The target is a type II toxin-antitoxin system HicA family toxin from Campylobacterota.

Target sequence: MSKKEKLLQAMKNNPKDVRFEDLKKLLISHGYQVNNTGGSHWVFRKDGCSDEVIPYKKPVKAYYVIRALKSLGVYDEE

Starting nanobody, numbered sequentially: QVQLQESGGGLVQPGGSLRLSCAASGDISKIDMMGWYRQSPGKQRELVATIDEDGDANHVYSVKGRFTISRENAKNAWYLQMNSLKPEDTGVYYCHARQPFSPASWGQGTQVTVSS

Here is the predicted structure of the unmutated complex.
């Protein structure tokens, strides 16, 4: 299992305990470009996808993790 | 679902000010982030400012110090105060509401034109 796949599986197993830096790495590895706007909200952009705007928190709130995973097409709906 | 209605756009001289309003109705209790985006013809819609459920606001570099996103709890309304307006701020401004597990809701847009 690749480093990327291990990271993804960990987030799916425990979305309430995800470091912002790990979520950032996952999004970048899926083709998102990151823009820091000089504040606490980070913007992730990918052509053909809606922007992901994620507040920097320690840890990231679980629903932002789940929302990001859904945007990547790697989260089971329901 | 959330319905959004923008207002406050218009024609203004460079250096002038406008205050955009976004009124939200429907199932608003689950909104976790409000944002303002803008779009010039032929360009992609770009983020301008966001405010999260904790009240923390963020503004993109191009508007930082000139624009302020805010909310008024009693009115279920969000605002974008735009000061020191420049011609490059011209565009259609859209209010944007996010919910944790639903597609985002968009307003219909309000035109802002900064011109002599």
């Amino acid at each position: 299992m690749s480093k990327k796949e291990k990271l993804l599986q960990a987030m799916k197993n425990n979305p309430k305990d995800v470091r912002f830096e790990d979520l950032k790495k996952l999004l970048i590895s899926h083709g998102y470009q990151v823009n820091n706007t000089g504040g606490s909200h980070w913007v992730f952009r990918k052509d053909g996808c809606s922007d992901e705007v994620i507040p920097y928190k320690k840890p990231v709130k679980a629903y932002y993790v789940i929302r990001a995973l859904k945007s990547l097409g790697v989260y089971d709906e329901e | 679902q959330v319905q959004l209605q923008e207002s406050g756009g218009g024609l203004v001289q460079p250096g002038g000010s406008l205050r955009l309003s976004c009124a939200a109705s429907g199932d608003i209790s689950k909104i976790d982030m409000m944002g303002w985006y803008r779009q010039s013809p032929g360009k992609q819609r770009e983020l301008v400012a966001t405010i999260d459920e904790d009240g923390d606001a963020n503004h993109v570099y191009s508007v930082k110090g000139r624009f302020t996103i805010s909310r008024e709890n009693a009115k279920n309304a969000w605002y974008l105060q735009m000061n020191s307006l420049k011609p490059e701020d011209t565009g259609v401004y859209y209010c944007h509401a996010r919910q944790p597990f639903s597609p985002a809701s968009w307003g219909q847009g309000t035109q802002v034109t900064v011109s002599s």

All structures and outcomes here come from computation, not from laboratory measurement.

What do D52->Q and N58->T do in the binder's CDR2? The starting design has no reliable placement on the target, so the old contacts are unknown.

Result: Predicted binding is reduced. The mutant cannot be placed reliably either, leaving no structural explanation.

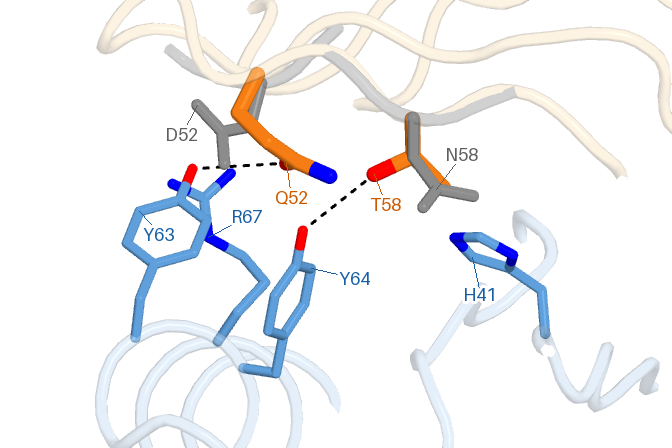
D52->Q and N58->T near target H41, Y63, Y64 and R67, with the old binder overlaid on the new pose (old side chains gray, new orange, target residues blue). Throughout, dashed lines are the polar contacts of just the one model drawn; the text counts only contacts that most of the models share.

How about F101->L and S102->L in CDR3? Again, neither old residue has known contacts.

Result: Predicted binding is essentially unchanged and the placement stays uncertain. The starting design remains the running best.

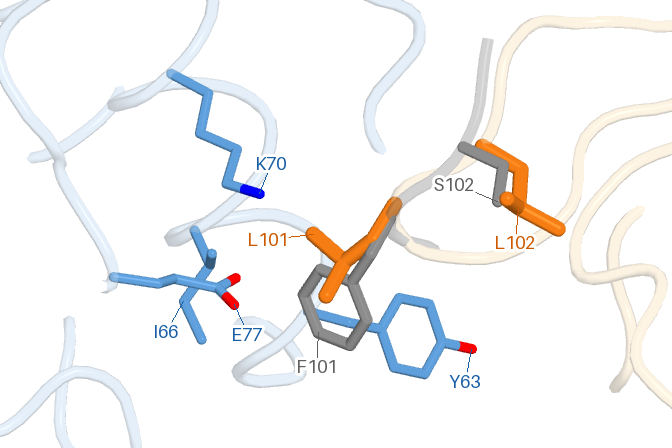
F101->L and S102->L near target Y63, I66, K70 and E77.

What happens with N58->D in CDR2 and R98->Q in CDR3, two positions with no established partners?

Result: The modelled interaction gets stronger, and both replacements are kept. A defined pose emerges, with D58 hydrogen-bonding to target T37 and the backbone of S40 and H41. Q98 bonds to the backbone of target V53 and rests against R67. Removing a positive charge beside that arginine may help, though the two effects cannot be separated.

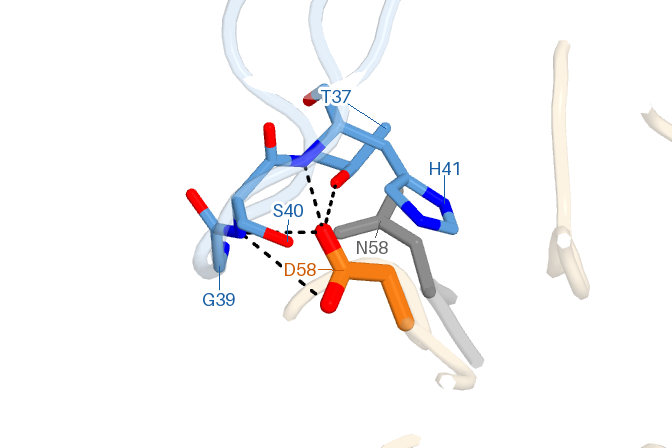
N58->D with target T37, G39, S40 and H41.

What if CDR2 takes T50->Y, D54->Y and D58->G? T50 hydrogen-bonds to target H41, D54 forms salt bridges with target K57 and K61, and D58 holds the target's T37 to H41 stretch.

Result: Predicted binding is sharply reduced, and the pose becomes uncertain. Lost acidic groups and crowding by the tyrosines are both plausible causes.

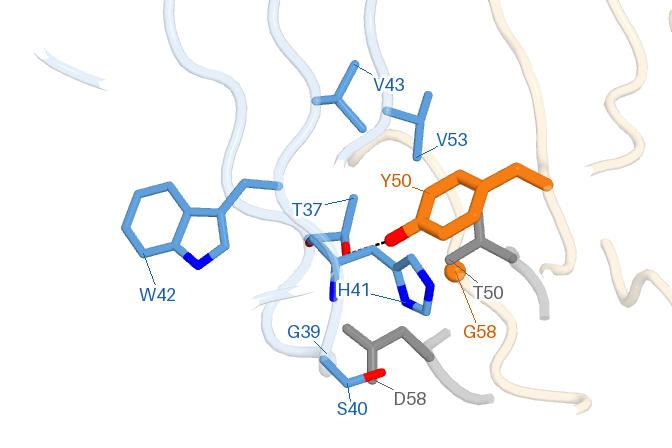
T50->Y and D58->G around target T37, H41, V43 and V53.

How does CDR3 respond to Q99->L and P100->K? The backbone of Q99 bonds to target R67, while P100 lies against target Y63.

Result: Predicted binding is improved, making this mutant the running best. Both contacts persist. Binder D32 gains a hydrogen bond to target Y64, and binder F101 meets target Y63 as binder K30 leaves it, so the benefit may come from the loops resettling.

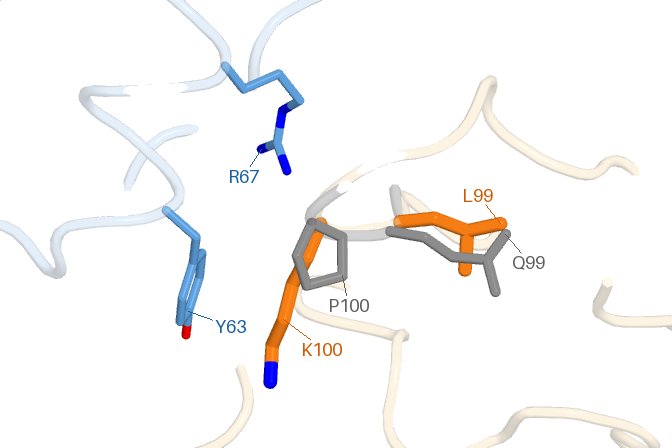
Q99->L and P100->K with target Y63 and R67.

What comes of D54->E and K100->F? D54 pairs with target K57 and K61, and K100 touches target Y63.

Result: The modelled interaction gets much weaker. The new residues keep those partners, but binder D32, E53 and D56 lose hydrogen bonds, despite added contacts for binder F101. The longer acid or the bulky ring may displace its neighbours.

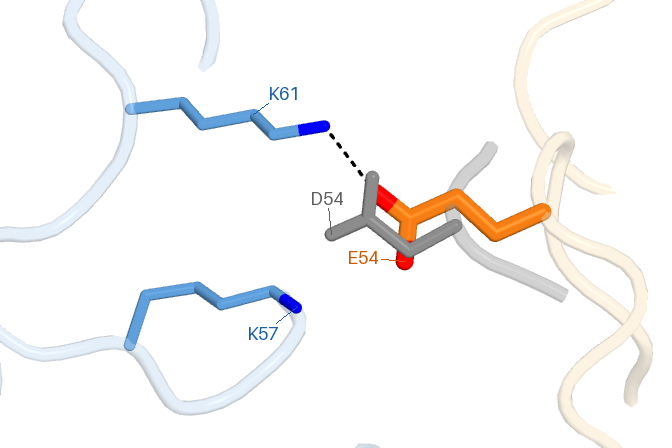
D54->E with target K57 and K61.

What about D32->A and M33->I in CDR1, plus S102->Q? D32 touches target Y63, bonds to Y64 and forms a salt bridge with R67. M33 lies against target H41, V53 and P55, while S102 has no consistent partner.

Result: Predicted binding is improved, and all three carry forward. A32 still touches both tyrosines, I33 meets target V53, P55 and Y64, and the Q102 backbone bonds to target R67. A better nonpolar fit may outweigh the lost salt bridge.

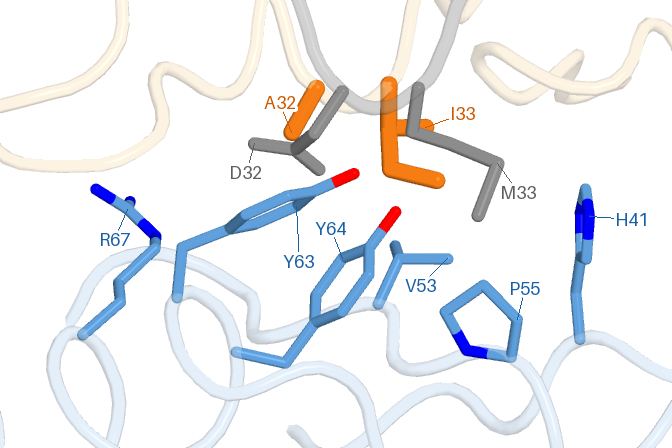
D32->A and M33->I among target H41, V53, P55, Y63, Y64 and R67.

Do P103->G and A104->S make a difference? Both old CDR3 residues only graze target R67.

Result: This mutant becomes the running best, with a stronger modelled interaction. The backbone bond to target R67 passes from Q102 to G103, Q102 settles against target K70, and S104 stays peripheral. Exchanging rigid proline for glycine probably lets the loop adjust.

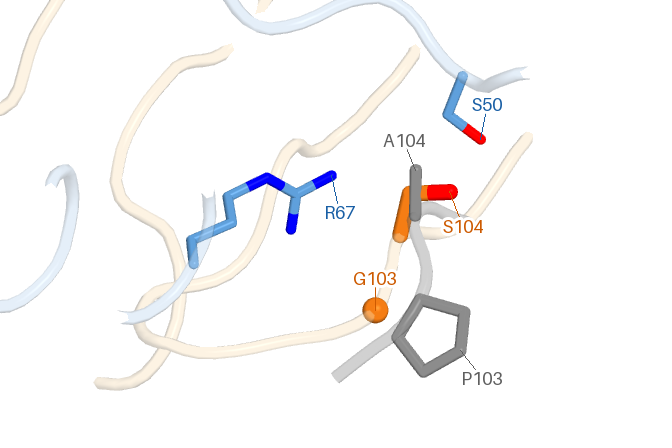
P103->G and A104->S near target S50 and R67.

What follows from I33->T, D52->N and F101->M? I33 sits against target V53, P55 and Y64. D52 bonds to target H41 and touches P55, and F101 covers target Y63 and I66.

Result: Predicted binding is greatly reduced. M101 keeps its partners, but T33 trades packing for a hydrogen bond to target Y64, N52 makes only glancing contact, and binder D54 loses target K57. Positions 33 and 52 are the likelier causes.

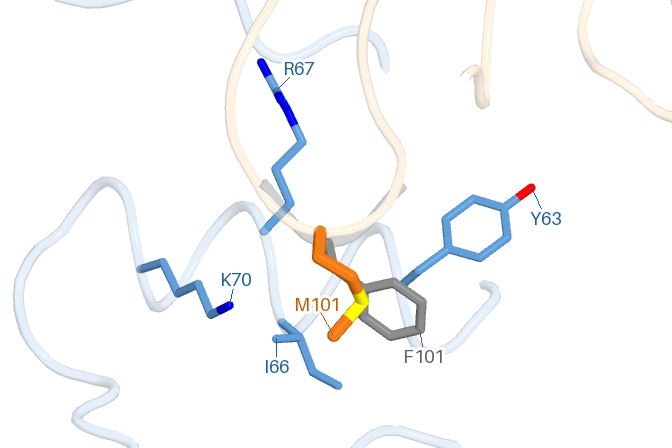
F101->M with target Y63, I66, R67 and K70.

What if K100->P and Q102->S restore two starting residues? K100 currently touches target Y63, and Q102 touches target K70.

Result: The modelled interaction weakens. P100 still meets the tyrosine, but S102 only brushes target R67 and K70, perhaps because serine is too short.

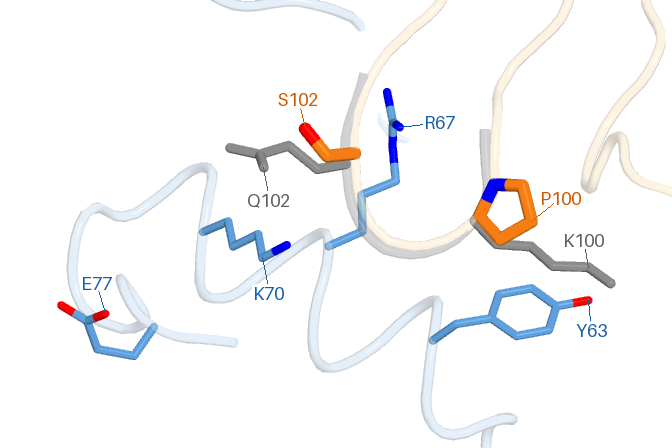
K100->P and Q102->S near target Y63, R67, K70 and E77.

How do I33->V, D56->H and Q98->R fare? I33 covers target V53, P55 and Y64. D56 pairs with target K57 and bonds to H41, while Q98 lies against target V53 and R67.

Result: There is a large drop in predicted binding. V33 no longer reaches target V53, H56 loses the salt bridge, and R98 puts a positive charge beside target R67. Each could contribute.

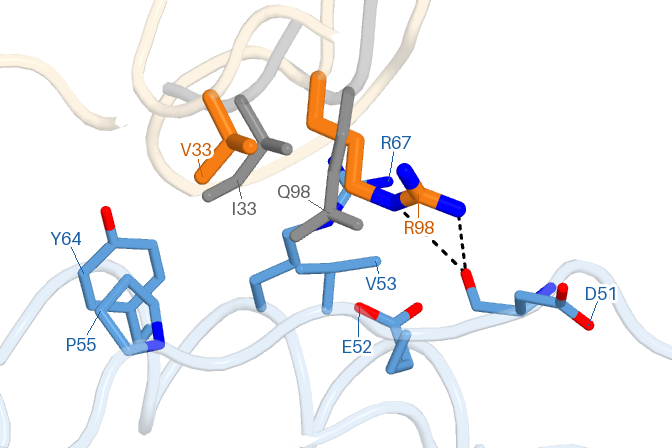
Q98->R and I33->V among target D51, V53, P55, Y64 and R67.

What is the effect of A32->V and F101->E? A32 touches target Y63 and Y64, and F101 touches target Y63 and I66.

Result: Predicted binding is about the same, so the running best stays. Both new residues keep those partners, and V32 and binder E53 add hydrogen bonds to target Y64. These positions seem tolerant, unless opposing effects cancel.

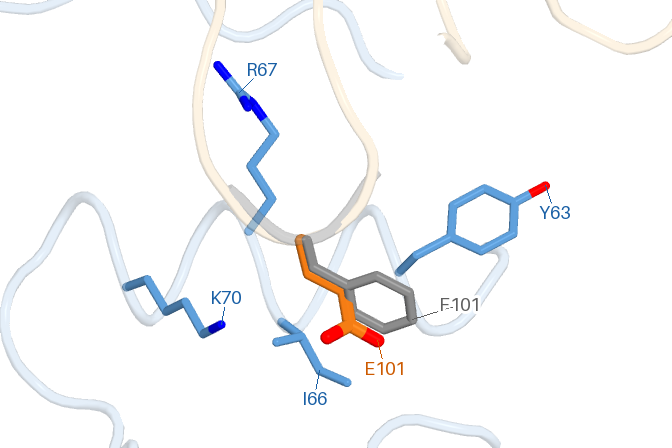
F101->E with target Y63, I66, R67 and K70.

And I33->T paired with F101->L? The isoleucine contacts target V53, P55 and Y64, and the phenylalanine contacts target Y63 and I66.

Result: The modelled interaction is far weaker. L101 retains its contacts, whereas T33 again gives up packing for a hydrogen bond. Since position 101 has accepted other residues, a polar group on the nonpolar patch is the likelier problem.

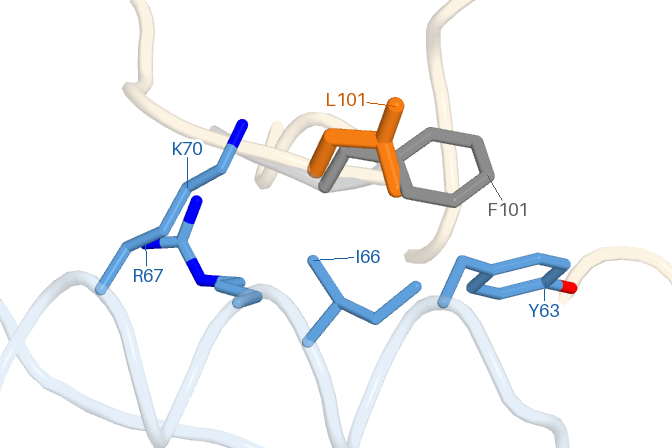
F101->L with target Y63, I66, R67 and K70.

What happens when D52->N and D54->Q turn two acids into amides? D52 bonds to target H41, and D54 pairs with target K57 and K61.

Result: Predicted binding falls steeply, and no dependable pose remains. Neutral amides cannot form salt bridges, which suggests that negative charge helps position CDR2.

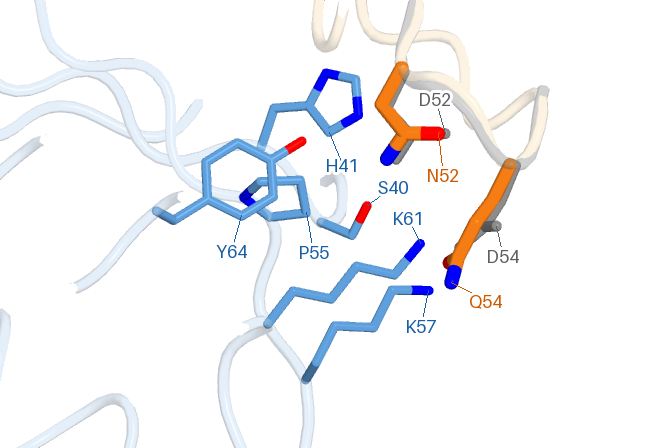
D52->N and D54->Q overlaid on the earlier pose, near target H41, P55, K57 and K61.

Where do I33->V and T50->E lead? Both old residues touch target V53. I33 also meets target P55 and Y64, and T50 bonds to target H41.

Result: The modelled interaction gets much weaker, and the binder's placement is unresolved. Valine may underfill the site, while glutamate may bury a charge.

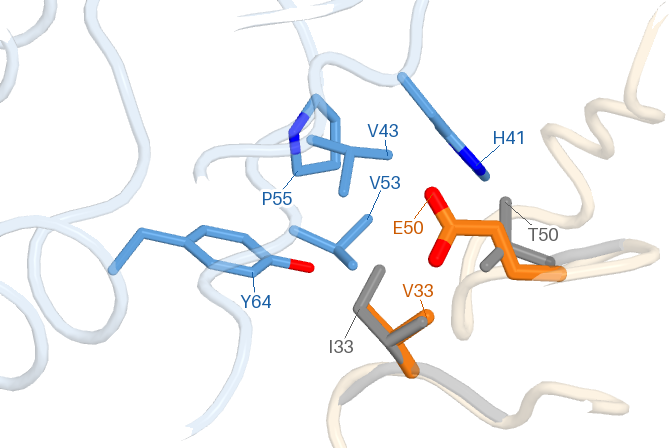
I33->V and T50->E overlaid on the earlier pose, near target H41, V43, V53, P55 and Y64.

How do K100->F and G103->A play out? K100 rests on target Y63, and the G103 backbone bonds to target R67.

Result: Predicted binding is strongly reduced. F100 keeps the tyrosine contact, but A103 has no stable partner and binder Q102 leaves target K70. The loop may need glycine's flexibility, although F100 also appeared in another much weaker prediction.

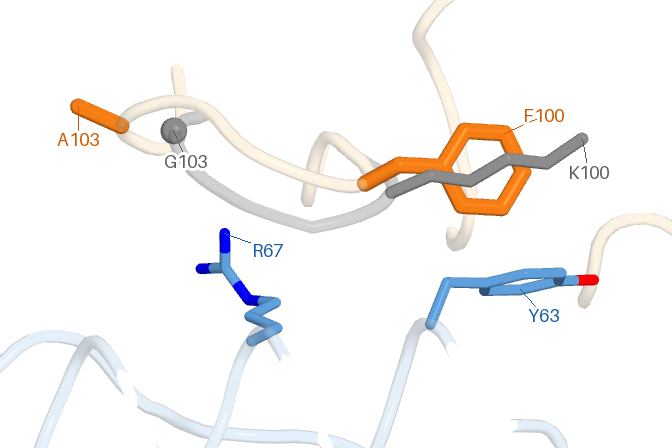
K100->F and G103->A with target Y63 and R67.

The best design overall carries D32->A, M33->I, N58->D, R98->Q, Q99->L, P100->K, S102->Q, P103->G and A104->S. Its predicted binding is greatly improved over the start, and its interface is modelled with confidence.

Final sequence: QVQLQESGGGLVQPGGSLRLSCAASGDISKIAIMGWYRQSPGKQRELVATIDEDGDADHVYSVKGRFTISRENAKNAWYLQMNSLKPEDTGVYYCHAQLKFQGSSWGQGTQVTVSS

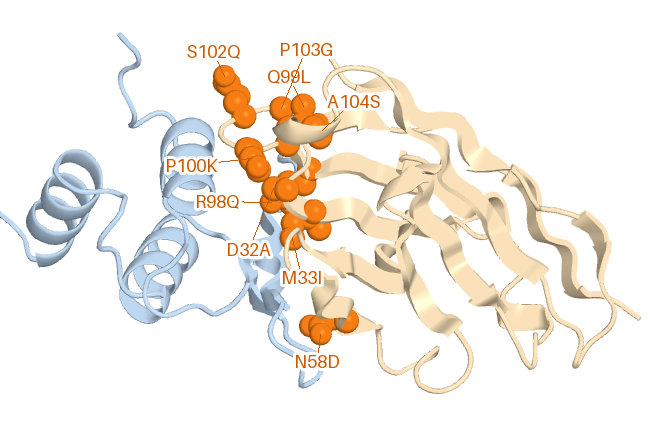
The final complex, with the target pale blue, the binder pale orange and side chains that differ from the start as orange spheres.

For this target, the predictions favor an acidic CDR2 beside a nonpolar contact from CDR1. Binder D54 and D56 face the target's K57 and K61 patch, T50 and D52 hydrogen-bond to target H41, and D58 grips the target backbone at S40 and H41. Isoleucine at binder position 33 suits target V53, P55 and Y64. In CDR3, they favor neutral Q98 beside target R67, flexible G103 bonding to that arginine, and K100 and Q102 against target Y63 and K70, respectively. Binder positions 32 and 101 appear more forgiving.

Replacements were always made in groups, so individual preferences are inferred. The predictions argue against neutralizing the CDR2 aspartates, a smaller or polar residue at 33, bulk or charge at 50, positive charge at 98, and phenylalanine at 100.